Scientist: The target is a UspA domain-containing protein from Chloroflexota, possibly just one domain of it.

Target sequence: MQAKKVLVPVHGDECDAKALQVACDMTRKEKGKVYVLYVIEVERAYPLDANVSSGNQMAERVLKQMENLGKEYKGHVEAEIIQARDEGPAVVYEAMERNVDAIVVGIPFQRRYGSFSLGRTVPHILKNAPCPVVLWRQGMEVTSSGCNG

Starting minibinder: MTKLEKIDKEISEIANLIAEKIKGKLKIKKIEKKMSYIDGYIRLETYINFEDGSQINVPRLITEEEAKQ

Modelled complex:
């Protein structure tokens, strides 16, 4: 696989940096692009274009961090904020519009994980994505336990 | 070659490519494959397990009908 365009949905959590690093590693040899996407989910009780000032402030901080990390990882990062009803469909749409070669998604470490704890986003992306999907899960058990096994 | 076998090969190639690009940064503990059935789909997965407990997964969903093609 020659990865020239990779999409990375980010959430402001501990997985964002690692997911970005994987995407930058995948695209670096081809001098490709990493598209970073922050989706602000708007509840159906509000218009889709509702002003979500606190959400926008967080998204801007996250994307600035990702752009800075992109420079550190020697990747070409392009960052975008969008509002949508659901993240999964929004990510799939962006993957199609930009004709990306892969989607890299970070999954937070969570002891109660499963299809329920991952929400609807990852299952929707897996079912509908027009391209390969790569999941990154950060390991916390090795560092936190230090156990003798 | 069935579509199932073709897809399994494709996800293995993607996983190996990622493993090659990452190997100098994280030490690989184990690469493993899994197949499971979910709501009328077959889920094929290739996992790269790293020594620090982190993991990369390259999953793919296909229908049982597609798997037989």
């Amino acid at each position: 696989m020659q990865a020239k365009k990779v999409l990375v949905p980010v959430h402001g959590d501990e997985c964002d940096a690692k997911a970005l690093q994987v995407a930058c590693d995948m695209t670096r040899k081809e001098k490709g692009k990493v598209y970073v996407l922050y989706v602000i989910e708007v509840e159906r009780a509000y218009p889709l274009d509702a002003n979500v000032s606190s959400g926008n402030q967080m998204a801007e901080r996250v994307l600035k961090q990702m752009e800075n990390l992109g420079k550190e990882y020697k990747g070409h990062v392009e960052a975008e904020i969008i509002q949508a009803r659901d993240e999964g469909p929004a990510v799939v749409y962006e993957a199609m519009e930009r004709n990306v070669d892969a989607i890299v998604v970070g999954i937070p470490f969570q002891r109660r994980y499963g299809s329920f704890s991952l929400g609807r986003t990852v299952p929707h992306i897996l079912k509908n994505a027009p391209c390969p999907v790569v999941l990154w899960r950060q390991g916390m058990e090795v560092t936190s336990s230090g156990c003798n096994g | 070659m069935t579509k199932l076998e073709k897809i399994d090969k494709e996800i293995s190639e993607i996983a190996n490519l990622i493993a090659e690009k990452i190997k100098g940064k994280l030490k690989i503990k184990k690469i493993e494959k899994k197949m499971s059935y979910i709501d009328g789909y077959i889920r094929l997965e290739t996992y790269i397990n790293f020594e620090d407990g982190s993991q990369i997964n390259v999953p793919r969903l296909i229908t049982e009908e597609e798997a037989k093609q």

All structures and effects here come from computer predictions, not measurements. Can a candidate with Y41V and F50R out-bind the starting design?

Colleague: No, it is predicted to fall far short. Binder Tyr41, on strand 2, rests against target Lys127, and Phe50, on the same strand, against target Trp136. Losing both aromatic rings probably removes useful nonpolar surface, but the candidate has no reliable placement, and I can't separate the changes.

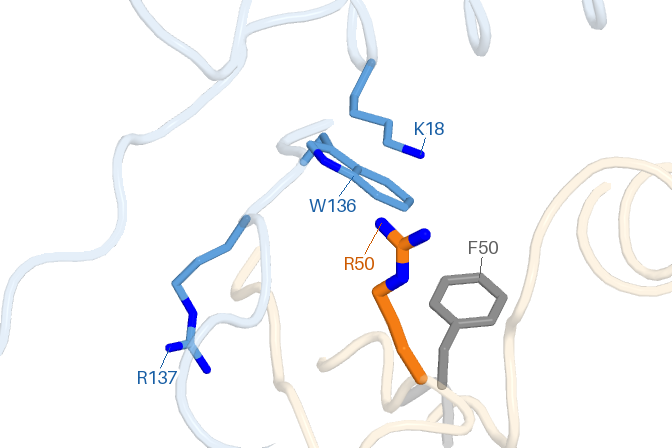
F50R overlaid on the earlier pose near target Lys18, Trp136 and Arg137, with the old side chain gray, the new one orange and target residues blue. In every panel, a dashed line is a polar contact in that particular model; a bond that most other predictions lack is treated as absent in the text.

Scientist: With S54V and Q55W, is the binder stronger or weaker?

Colleague: Much weaker, by prediction. Both sit on binder strand 3, where Ser54 meets target Trp136 and Gln138, and Gln55 forms a backbone hydrogen bond with target Arg137. Larger, greasier side chains may disturb this strand pairing, though the modelled complex is too uncertain to show how.

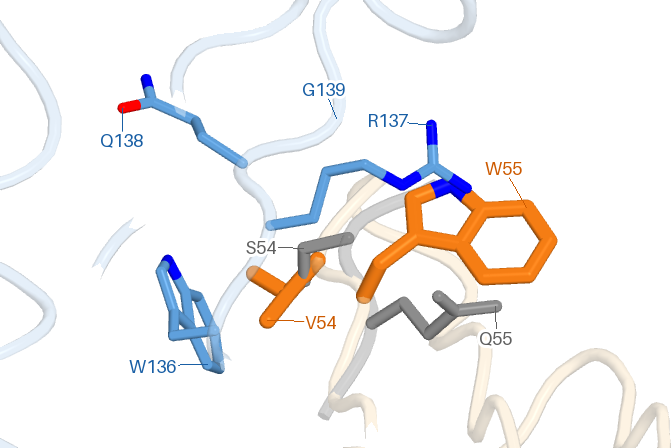
S54V and Q55W overlaid on the earlier pose beside target Trp136, Arg137 and Gln138.

Scientist: I'm worried N57D might wreck binding. Should I be?

Colleague: No, it is expected to enhance it. Binder Asn57, on strand 3, makes a backbone hydrogen bond to target Leu135. Aspartate keeps that bond, nestles against Leu135 and adds a salt bridge to target Arg137, which binder Gln55 now leans on too. Adding negative charge with almost no change in shape likely explains the gain, even though binder Arg43 ends up near the similarly charged Arg137. This becomes the parent sequence.

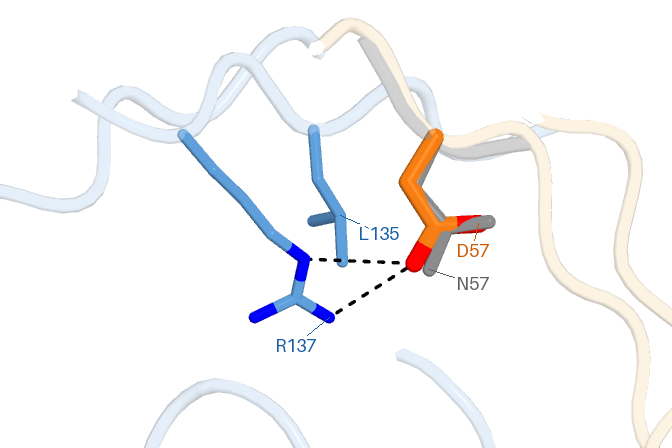
N57D with target Leu135 and Arg137.

Scientist: Can E10K with R60W beat the parent sequence?

Colleague: No, predicted binding is weaker. Binder Glu10 on helix 1 and Arg60 on strand 3 have no steady target contact, while both replacements reach target Pro132. Nonpolar contacts also appear with target Val22, Met26 and Val134. However, binder Lys25 loses its salt bridge to target Asp25, and binder Ser54 leaves target Trp136. The new contacts apparently don't make up for the losses.

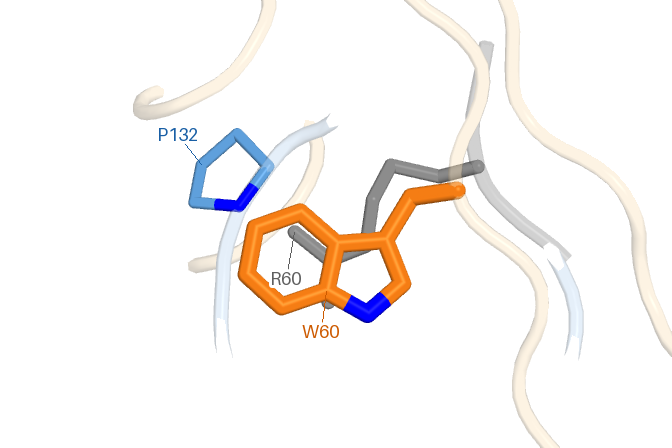
R60W beside target Pro132.

Scientist: Which describes the K25Y and Y41W candidate, stronger or weaker?

Colleague: Far weaker, the prediction says. Binder Lys25, on helix 1, pairs with target Asp25 while sitting near the positive target Arg28. Tyrosine gives up that charge, and tryptophan adds bulk where binder Tyr41 meets target Lys127. No dependable arrangement emerges to tell us which matters.

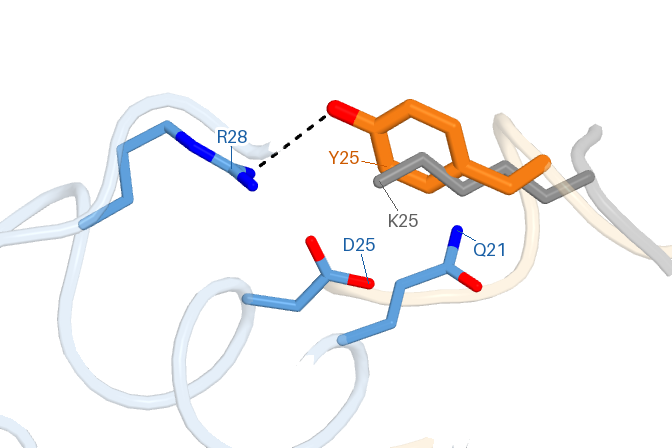
K25Y with target Gln21, Asp25 and Arg28.

Scientist: Should I worry about D52I with D57V?

Colleague: Yes, binding is predicted to worsen greatly. Binder Asp52 lies in a loop with no steady target contact, but valine at 57 cannot keep the salt bridge to target Arg137. That is a plausible cost, although the loop change may contribute and the docking is uncertain.

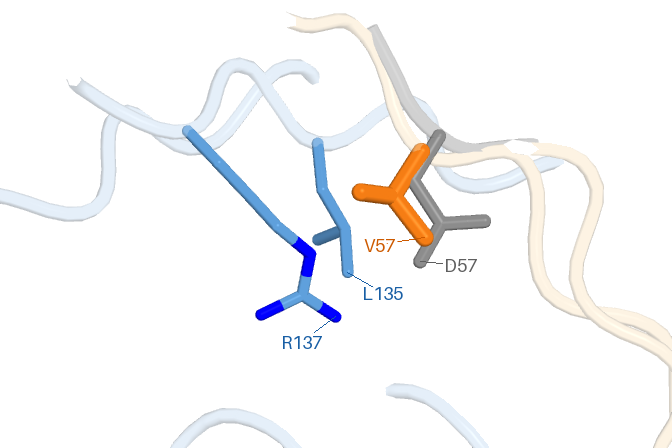
D57V overlaid on the earlier pose near target Leu135 and Arg137.

Scientist: Could Q55Y and D57L outdo the parent sequence?

Colleague: No, they fall well short in the prediction, with no settled binding position. Binder Gln55 hydrogen-bonds to target Arg137 beyond their backbone pairing, and binder Asp57 supplies the opposite charge. Replacing both probably strips that arginine of well-fitted polar partners.

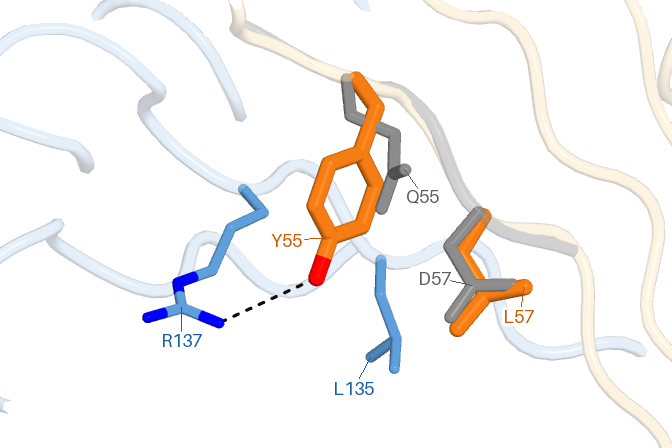
Q55Y and D57L with target Leu135 and Arg137.

Scientist: Do D52M and L61V make a stronger binder or a weaker one?

Colleague: A much weaker one is predicted, and its placement is unclear. Binder Leu61, on strand 3, lies against target Leu126 and Lys127, which the shorter valine may struggle to reach. Losing Asp52 could also unsettle the binder's own loop.

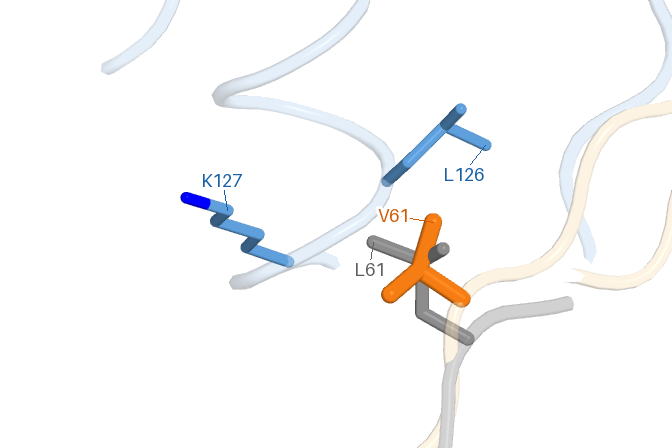
L61V overlaid on the earlier pose near target Leu126 and Lys127.

Scientist: Might I14G with D57V damage binding?

Colleague: Yes, severely, by prediction. Binder Ile14, on helix 1, covers target Met1 and Pro132. Glycine removes that side chain and tends to destabilize helices, while Val57 again forfeits the charge pairing with target Arg137. Either could explain why no convincing complex forms.

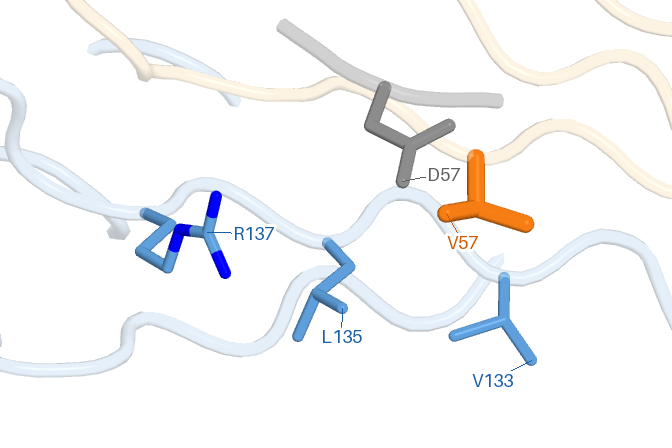
D57V with target Val133, Leu135 and Arg137.

Scientist: Can the L26K and D57N candidate out-bind the parent sequence?

Colleague: No, it is expected to be weaker. Binder Leu26, in a loop, only grazes target Lys18, and its replacement has no steady contact. Asn57 keeps the backbone bond to target Leu135 but loses the close fit against it and the salt bridge to target Arg137. That agrees with the earlier gain from aspartate, though L26K may share responsibility.

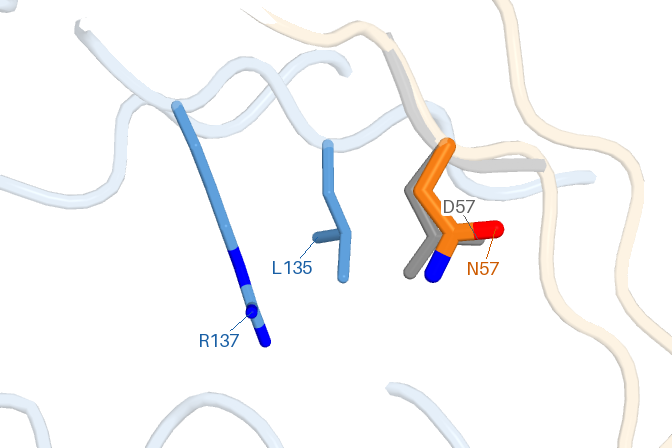
D57N with target Leu135 and Arg137.

Scientist: Is R60W alone stronger or weaker?

Colleague: Far weaker in the prediction. Binder Arg60 has no steady target contact to lose, and the tryptophan candidate has no trustworthy placement, so the contacts don't explain this drop.

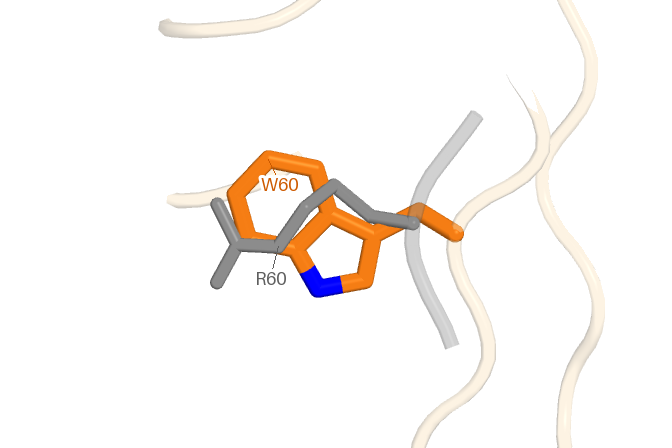
R60W overlaid on the earlier pose, with no target residue close enough to be drawn.

Scientist: Are I18K and D52S cause for concern?

Colleague: Yes, predicted binding drops sharply and the binder's position becomes uncertain. Binder Ile18, on helix 1, sits against target Met26 and Val134. Burying a lysine's charge in that greasy patch is likely costly, but the loop's Asp52 changes too, so I can't assign the blame.

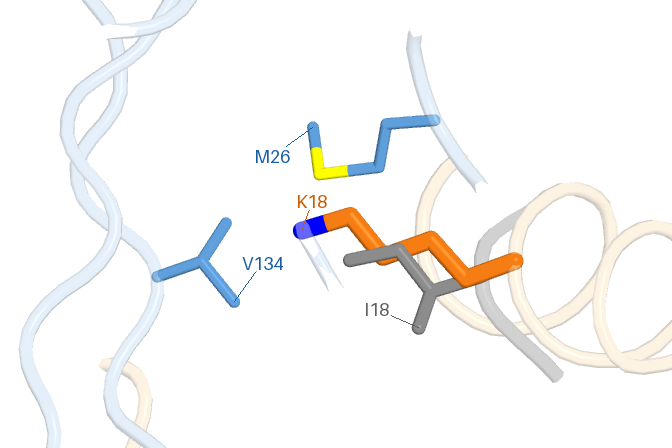
I18K overlaid on the earlier pose near target Met26 and Val134.

Scientist: Can K21F with D52F surpass the parent sequence?

Colleague: No, it is predicted to fall far behind, without a clear docking position. Binder Lys21, on helix 1, only brushes target Asp25 and Lys29, and binder Asp52 has no steady partner, so lost contacts explain little. Aspartate often stabilizes turns, which phenylalanine may do poorly here.

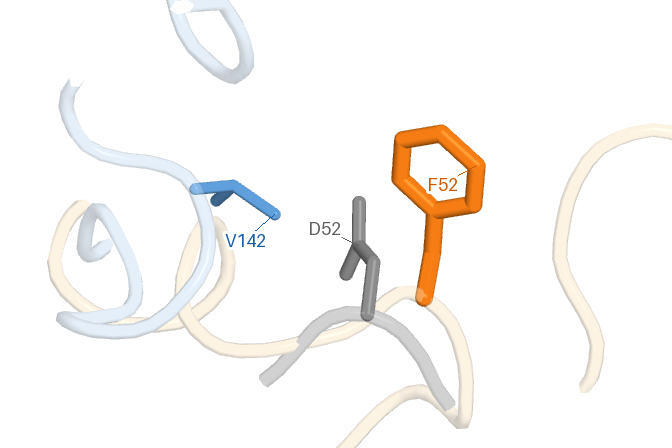
D52F overlaid on the earlier pose near target Val142.

Scientist: Which way do D57W and L61A take binding?

Colleague: Toward much weaker predicted binding. Tryptophan puts a bulky, neutral ring where binder Asp57 pairs with target Arg137, and alanine removes most of the side chain meeting target Leu126 and Lys127. Strand 3 plausibly loses its grip in both places, though the resulting geometry is unreliable.

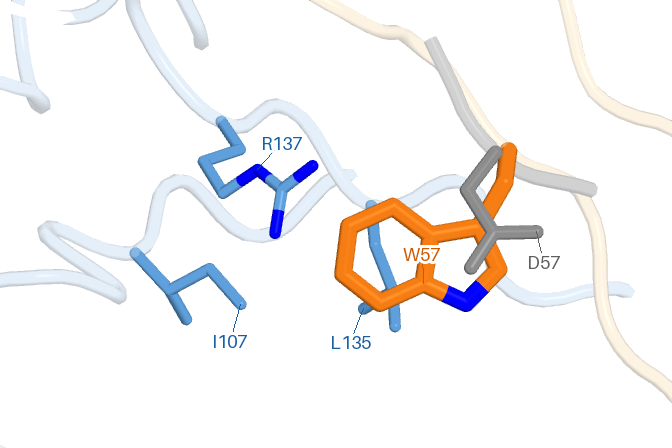
D57W with target Ile107, Leu135 and Arg137.

Scientist: I'm uneasy about V58M with L61W. Should I be?

Colleague: Yes, binding is expected to suffer badly. Binder Val58 just skims target Val133, while binder Leu61 already fits against target Leu126 and Lys127. Larger side chains may crowd strand 3, and methionine favors strands less than valine, but there is no credible complex to confirm either idea.

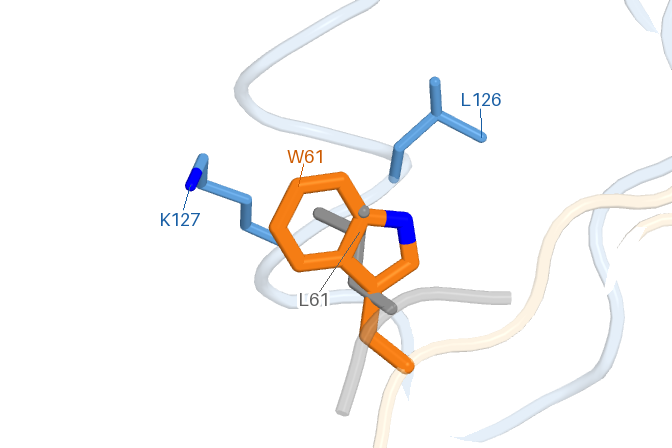
L61W with target Leu126 and Lys127.

Scientist: Can P59A with R60W out-bind the parent sequence?

Colleague: Yes, the prediction says it can. Binder Pro59 rests on target Leu126 and Leu135, but proline has no backbone NH to donate. Alanine trades those contacts for a backbone hydrogen bond with target Val133, extending the strand pairing. Binder Trp60 now lies across target Pro130, Cys131 and Pro132, a good surface for a flat ring. Helix 1 gains contacts with target Val22 and Met26, though binder Leu61 leaves target Leu126.

Since R60W alone fares so poorly, alanine makes the difference in this pairing, probably by letting the strand settle and position the ring. Both changes enter the parent sequence.

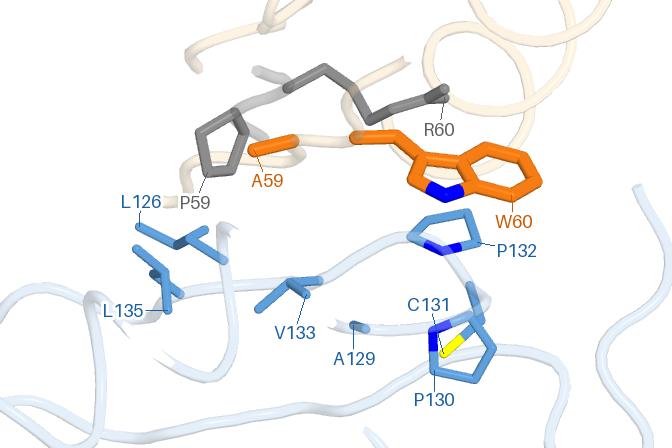
P59A and R60W with target Leu126, Pro130, Cys131, Pro132, Val133 and Leu135.

Scientist: Is a candidate with D52L and W60M stronger or weaker?

Colleague: Much weaker, as modelled, and it finds no definite position. Methionine lacks the broad face that binder Trp60 lays over target Pro130 to Pro132. Binder Asp52, now lightly touching target Gly139, Glu141 and Val142, is also replaced, so either change could be responsible.

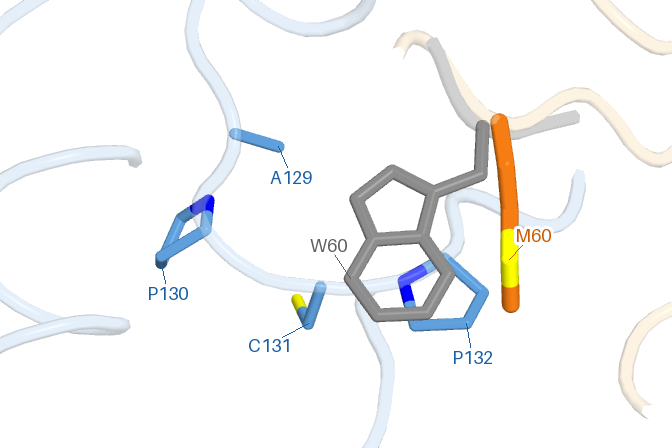
W60M overlaid on the earlier pose near target Ala129, Pro130, Cys131 and Pro132.

Scientist: Should I fear for binding with K21F and K25Y together?

Colleague: No, they are predicted to improve it. In the parent sequence, binder Lys21 rests on target Asp25, and binder Lys25 forms a salt bridge with it. Phe21 spreads across target Asp25, Arg28 and Lys29, while Tyr25 meets target Gln21 and hydrogen-bonds to Asp25. Binder Glu20 gains a salt bridge to target Lys29, and binder Ile22 reaches target Trp136, although strand 3 loses some contact with Trp136 and Val134.

Neutral rings may suit this mixed-charge target helix by lying along its long side chains. Each change appeared earlier in a losing pair, so partners or background evidently matter. Both join the parent sequence.

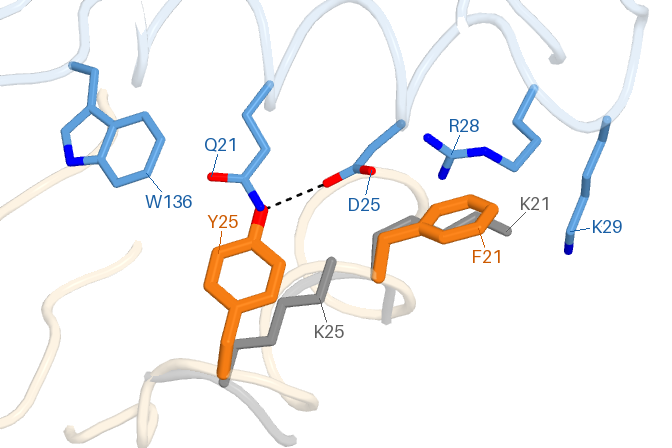
K21F and K25Y with target Gln21, Asp25, Arg28, Lys29 and Trp136.

Scientist: Can E10K with F21K do better than the parent sequence?

Colleague: No, it roughly ties in the prediction. Binder Glu10 grazes target Pro132, whereas Lys10 rests on target Met1. Binder Lys21 retains only the contact with target Asp25, and binder Glu20 loses its salt bridge to target Lys29. Either Phe21 is dispensable or Lys10 compensates. The parent sequence stays.

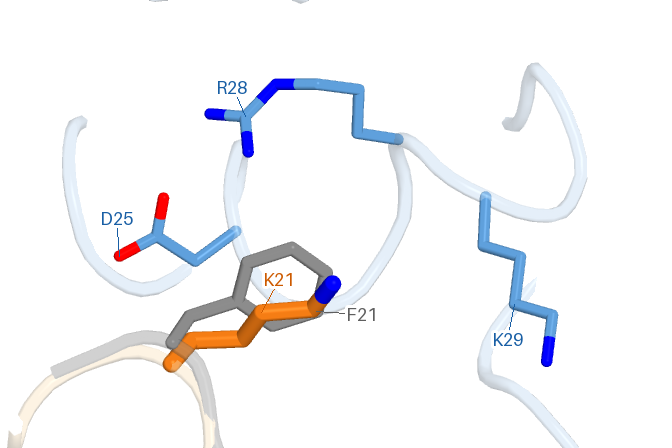
F21K with target Asp25, Arg28 and Lys29.

Scientist: Which design is best overall?

Colleague: The one carrying K21F, K25Y, N57D, P59A and R60W. It is predicted to bind far better than the start, with a confidently modelled interface.

Final sequence: MTKLEKIDKEISEIANLIAEFIKGYLKIKKIEKKMSYIDGYIRLETYINFEDGSQIDVAWLITEEEAKQ

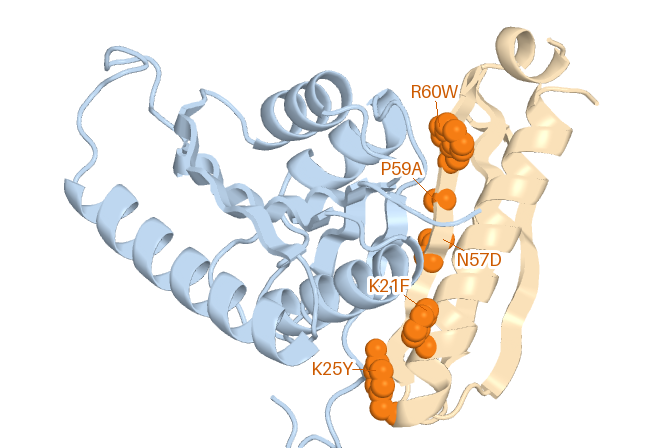
The final complex, with the target pale blue, the binder pale orange and side chains that differ from the start as orange spheres.

Scientist: So what does this target want from a binder?

Colleague: The predictions favor a strand that pairs with target Val133, Leu135 and Arg137 through binder positions 59, 57 and 55. That calls for aspartate at 57 to meet Arg137, with Gln55 alongside, and alanine at 59 together with tryptophan at 60 to cover target Pro130 to Pro132.

They also favor nonpolar support: binder Ile14 on target Pro132, Ile18 and Val58 around target Val134, Ile22, Leu26 and Ile56 on target Trp136, and Leu61 against target Leu126 and Lys127. Near target Asp25, binder Tyr25 with Phe21 does well, though the case for Phe21 is less firm.

They argue against losing the charge at binder position 57, or combining Trp60 with Pro59. Putting charge at 18 or glycine at 14, resizing Leu61, and replacing Tyr41, Phe50 or Asp52 also look risky, but those warnings all rest on paired changes.